# Substitutions in a minibinder against a Sphingomonas PilZ protein

The target is a PilZ domain-containing protein from Sphingomonas, or possibly one domain of it. Its binding site consists of a helix and nearby loops.

Target sequence: MSVQPIDAHEQRANLRLTLHAEGRLSEPYAGQHGIELLDISSTGARISTYRRFHTGQTLYLTVDQLRSIKCEVRWSRPGEVGVAFERPLHVAILEHLAAAHRT

Starting minibinder, 68 residues: SREEREEDIKDVLRLIAQFVKSGKASRRLLELYLAFQEYAEETVKRSESGELKRLYEELKRAIEEAMA

This is the structural model for those sequences.
């Protein structure tokens, strides 16, 4: 594994926000579902949902007006799913969500 | 796709602008918003979307006004 300079994306990967934000998950051809966002980082999220998904499944997450965040399911268990984002979220987006959804 | 990327950036710019205009964003958060503007700058420059360019400039101005 090669050593590369740390960039803003890697620094932001350590920032994880615990929040209880309402959102939606969209499955292709299956519609949208109401969910609760449990935590979020630049690279992924934990989501409370009644649905089951398979590892590797593509989903789209919506929080506030941030629509169509493309995700891949990393794990799924009763009541909860963990997803990874296709592209890391900028730290400004994370800090915005923290400020907008303070618990 | 490039069009989806630009739509995502537009969504972020609109969301941030609403929060800036509400007066709720701290100075530290406003500085992070400026960093996002720098991150998005090349995408906005290359874009043919007039709406994306307008949202970019309006947010930049709103942030500067809020920090004044």

The target helix presents A92, I93, E95, H96, A99 and A100, while the loops supply D64 through R67, R87 and H90. The binder meets this surface with its first two helices.

Structures and rankings alike are computed predictions, not measurements. Each step makes one substitution in the parent sequence, meaning the best design so far.

## Step 1: I16→F

Following I16→F, how does the binder compare with the starting design? It is predicted to bind better. I16, in helix 1, has no lasting contact with the target, whereas F16 rests against target A92, I93 and H96. The larger aromatic side chain probably covers a largely nonpolar patch that isoleucine cannot reach. F16 is carried forward.

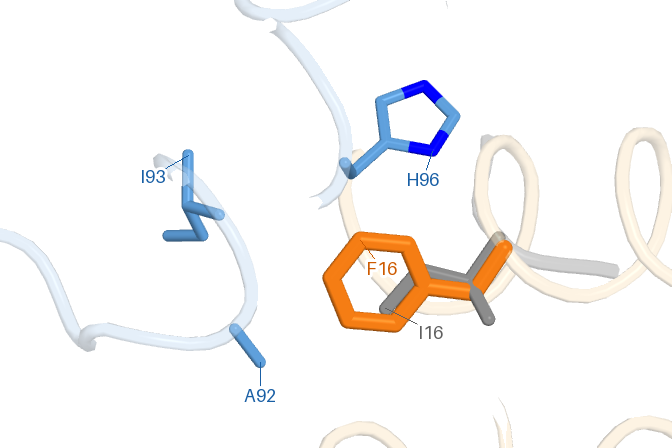
I16→F, with the old side chain in gray, the new one in orange, and target A92, I93 and H96 in blue. The close-ups each come from a single predicted structure, whose polar contacts are dashed; the text goes by what most predictions agree on, which may be fewer bonds.

## Step 2: G50→E

Is the G50→E variant worse at binding than the parent sequence? Yes, it is predicted to be worse. Position 50 lies in helix 3, where neither residue consistently touches the target. Binder F19 gains a contact with target D64, but the contacts do not explain the decline. G50 stays.

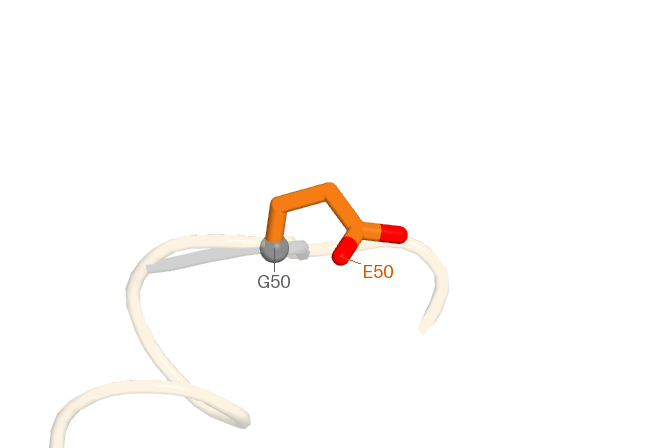
G50→E, with the old binder laid onto the new pose and no target residue near enough to draw.

## Step 3: R14→K

After R14→K, does the binder hold the target more or less avidly? Far less avidly, the prediction suggests. R14, in helix 1, puts a positive charge near target R67, which is also positive. Lysine preserves that pairing of like charges, and the binder shifts on the target. Why the loss is so large is unclear from the contacts. R14 is kept.

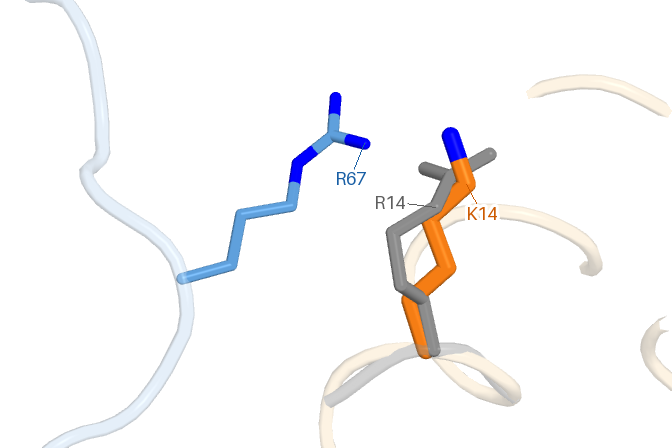
R14→K beside target R67, with the old binder laid onto the new pose.

## Step 4: L29→R

What is L29→R likely to do to binding? It is expected to diminish it greatly. L29, in helix 2, lies against target E95 and H96, and with arginine the binder has no reliable placement. Although E95 offers an opposite charge, a long, charged side chain probably fits poorly where leucine is tucked in. L29 remains.

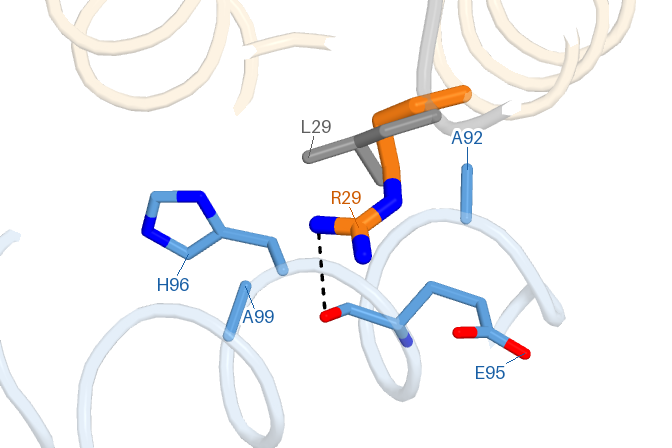
L29→R with target A92, E95, H96 and A99.

## Step 5: F36→N

Might F36→N make this a weaker binder? Yes, a much weaker one, as modelled. F36, in helix 2, leans on target H90, while the asparagine variant yields no dependable model of the complex. A small polar amide presumably cannot replace the broad surface that phenylalanine offers the histidine. The parent sequence is unchanged.

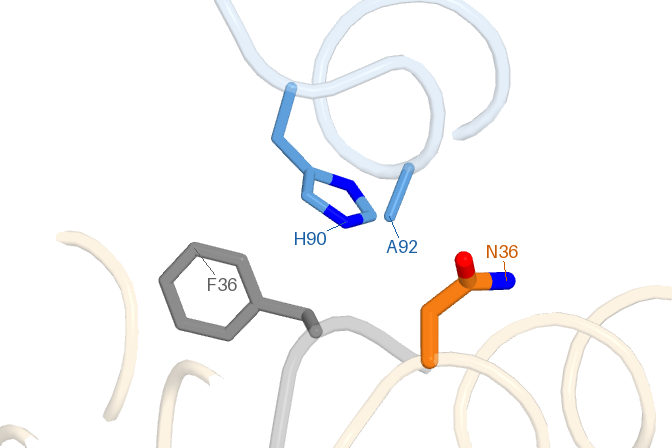
F36→N near target H90 and A92, with the variant laid onto the parent's pose.

## Step 6: F36→S

Would F36→S make binding worse or better? Far worse, by prediction. Serine is smaller still and also polar, so it likely leaves bare the part of target H90 that F36 covers. Where this variant sits on the target is uncertain, and it is set aside.

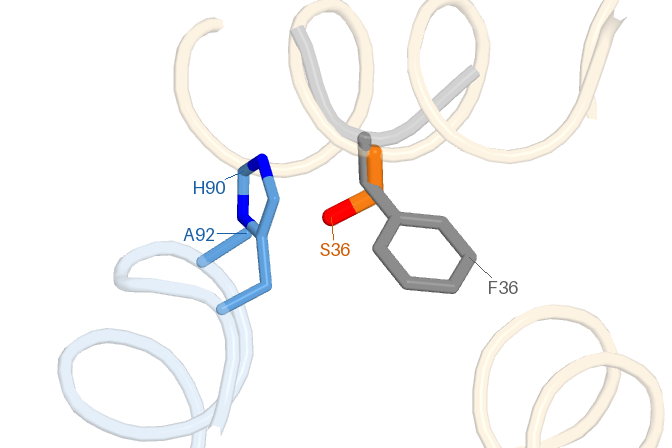
F36→S near target H90 and A92, with the variant laid onto the parent's pose.

## Step 7: F36→M

Following F36→M, how does the binder compare with the parent sequence? Its computed binding is far worse. Methionine is sizeable and hydrophobic, yet it too leaves the binder without a convincing placement. Taken with asparagine and serine, this suggests that the contact with target H90 depends on a flat aromatic ring, and that hydrophobicity alone is insufficient. F36 stays.

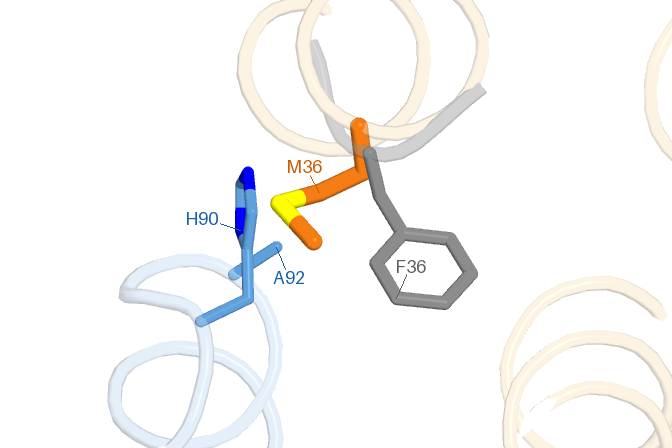
F36→M near target H90 and A92, with the variant laid onto the parent's pose.

## Step 8: F19→L

Is the F19→L variant a poorer binder than the parent sequence? Yes, it is predicted to be far poorer. F19, in helix 1, spreads across target H96, A99 and A100; with leucine, no trustworthy bound arrangement emerges. Alanines protrude very little, so covering this stretch may take the reach and breadth of phenylalanine. F19 is retained.

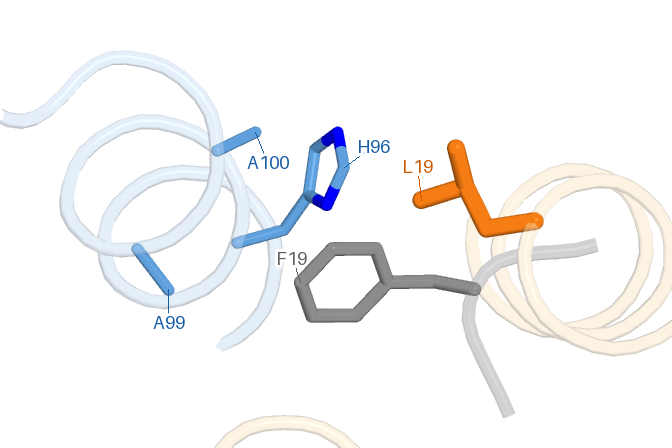
F19→L with target H96, A99 and A100.

## Step 9: D8→T

After D8→T, does the binder engage the target more or less avidly? Much less avidly, as computed. D8, in helix 1, forms a salt bridge with target R87. Threonine instead sits against target H90, and the binder changes position. The new contact apparently cannot make up for the lost charge pair. D8 stays.

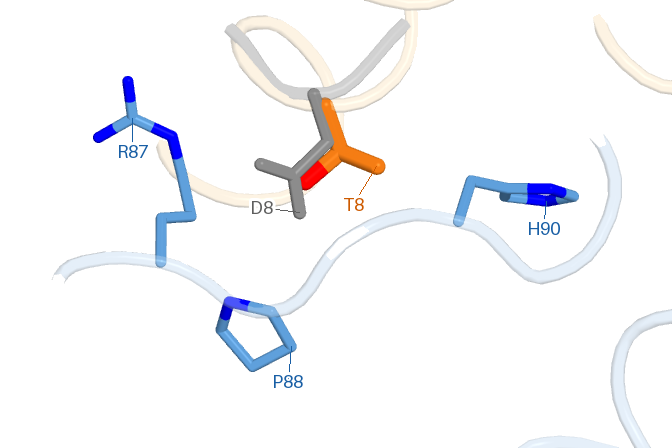
D8→T near target R87, P88 and H90, with the old binder laid onto the new pose.

## Step 10: D8→H

What is D8→H likely to do to binding? The prediction is a sharp drop. Histidine is bulkier than aspartate and lacks the negative charge that attracts target R87, and either difference could matter. The variant's placement is too uncertain to assign new contacts, and the parent sequence stands.

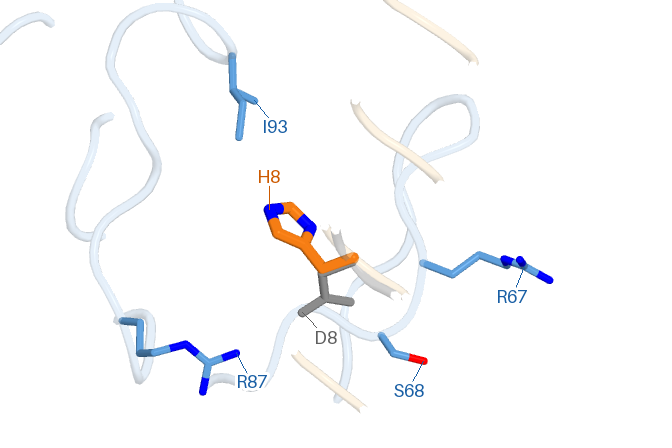
D8→H near target R67, S68, R87 and I93, with the variant laid onto the parent's pose.

## Step 11: D8→N

Does D8→N make this a weaker binder? Yes, it is modelled as weaker. The salt bridge to target R87 becomes a hydrogen bond, and N8 also touches target H90. The binder moves, bringing its L15 against target D64 and its R28 near the similarly charged target R102.

Asparagine resembles aspartate in shape and keeps a link to R87, which may be why it costs less than threonine or histidine. All these results point to a preference for negative charge here. D8 is kept.

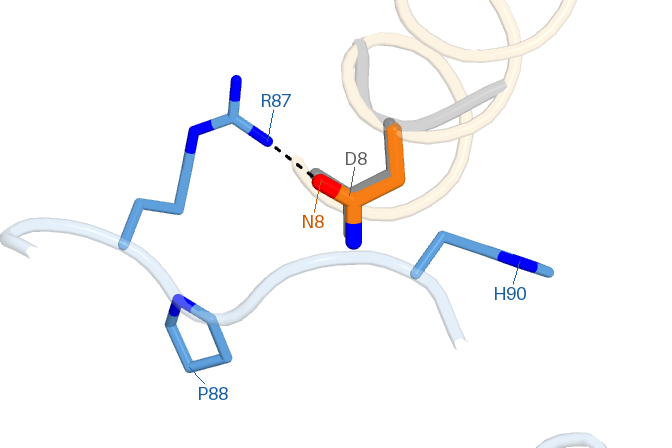
D8→N near target R87, P88 and H90, with the old binder laid onto the new pose.

## Step 12: A35→Q

Would A35→Q leave binding worse or better? Worse, according to the prediction. A35, in helix 2, only grazes target H90, and glutamine finds no regular partner on the target despite its greater length. Losing so faint a contact does not clearly account for the result. A35 remains.

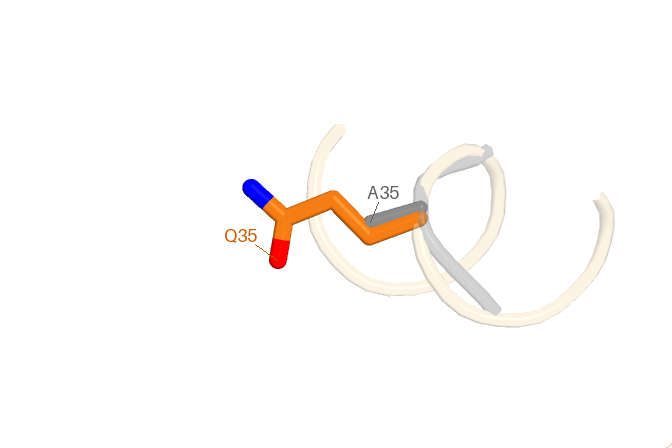
A35→Q, with the old binder laid onto the new pose and no target residue near enough to draw.

## Step 13: D11→S

Following D11→S, how does the binder compare with the parent sequence? It is predicted to bind better. D11, in helix 1, makes a salt bridge with target R67, whereas S11 hydrogen-bonds to that residue's backbone. Binder D8 switches its salt bridge from target R87 to R67, binder E7 settles against R67, and binder Y39 gains contact with target Q4.

Removing the charge at position 11 may free the R67 side chain for a better arrangement with E7 and D8, so giving up a salt bridge need not be a net loss. S11 is carried forward alongside F16.

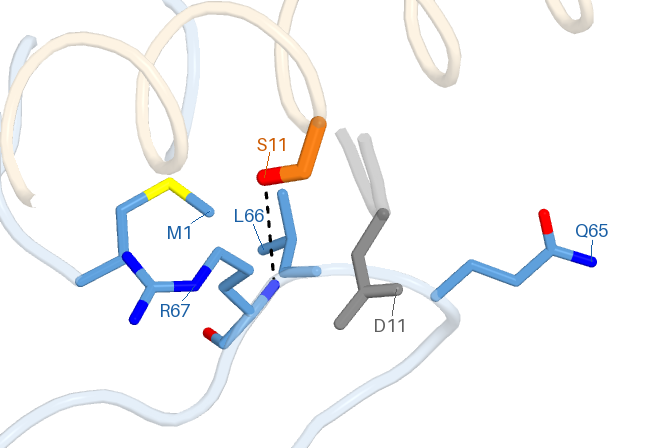
D11→S with target M1, Q65, L66 and R67.

## Step 14: E7→P

Is the E7→P variant worse at binding than the parent sequence? Yes, far worse in the prediction. E7, in helix 1, lies against target R67, and with proline the binder cannot be placed with any assurance. Proline lacks both glutamate's reach and the backbone NH used in helical hydrogen bonds, so it may remove the contact and distort the helix beside binder D8. E7 stays.

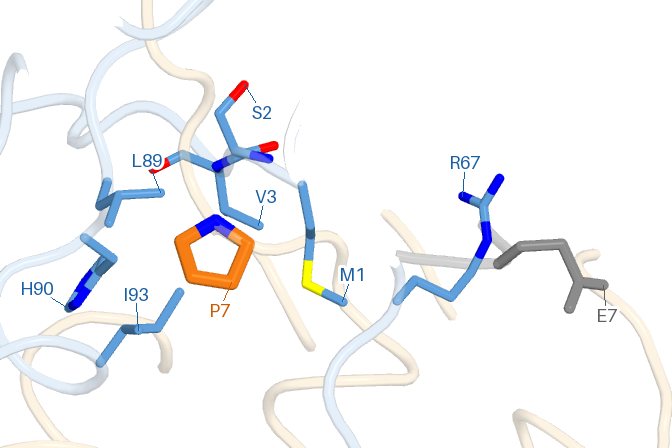
E7→P near target V3, R67, H90 and I93, with the variant laid onto the parent's pose.

## Step 15: L29→P

After L29→P, does the binder hold the target more or less avidly? Far less avidly, as modelled. Leucine's packing against target E95 and H96 gives way to a glancing touch on A99. Binder D8 regains its salt bridge with target R87, while binder Y39 loses target Q4. As with arginine, the loss of leucine's fit is a plausible cause, and proline may also strain helix 2. L29 is retained.

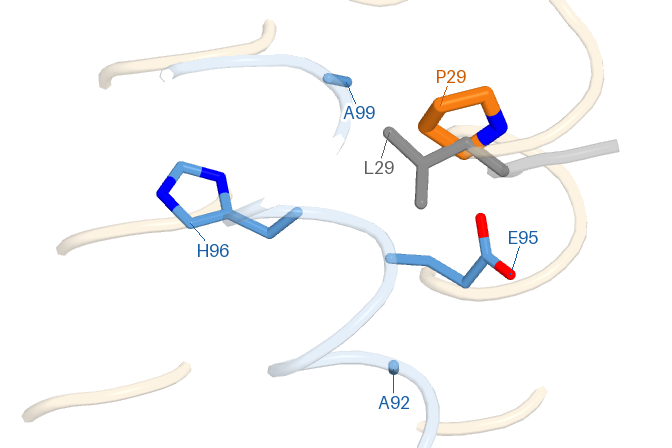
L29→P with target A92, E95, H96 and A99.

## Step 16: Q37→L

What is Q37→L likely to do to binding? It is predicted to enhance it. Neither residue at this helix 2 position stays in contact with the target, so direct contacts do not explain the gain. Leucine favors helices and might steady the binder next to its F36, though that is conjecture. L37 is carried forward.

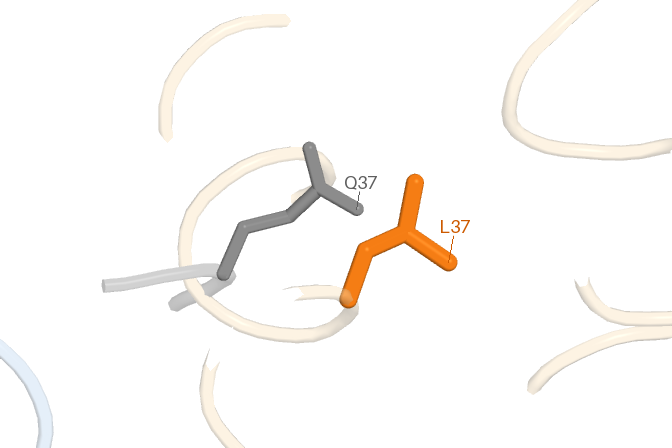
Q37→L, with no target residue near enough to draw.

## What does this target want from a binder?

The best design overall combines I16→F, D11→S and Q37→L. Its predicted binding is far better than that of the starting design, and its interface is modelled with confidence.

Final sequence: SREEREEDIKSVLRLFAQFVKSGKASRRLLELYLAFLEYAEETVKRSESGELKRLYEELKRAIEEAMA

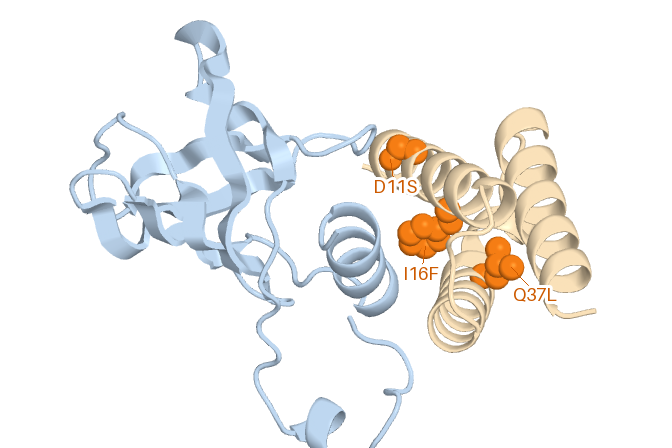
The final complex, with the target in pale blue, the binder in pale orange and the substituted side chains F16, S11 and L37 as orange spheres.

The predictions favor a hydrophobic, aromatic-rich face over the target helix and its neighboring loops. Binder F16 covers target A92, I93 and H96, binder F19 continues to A99 and A100, and binder F36 meets H90. At each of these positions, phenylalanine outranks every alternative tried. Leucine is preferred at binder position 29, against target E95 and H96. Binder V12, L15, L32 and Y39 complete the packing, although no step tests them.

Around this face, the predictions favor acidic E7 and D8 beside target R67, with a small, neutral serine at binder position 11, even though its backbone hydrogen bond is not among the final model's contacts. Untested polar links join binder Q18 to target Q65, binder R28 to target E95, and binder Y33 to target H96. Away from direct contact, leucine is preferred to glutamine at binder position 37.

Changes to avoid in the binder, by these predictions, are removing its interface phenylalanine rings, losing the charge at position 8, placing arginine at 29, and putting proline at 7 or 29. The predictions also favor keeping R14, A35 and G50 over the replacements tried, for reasons the contacts leave open.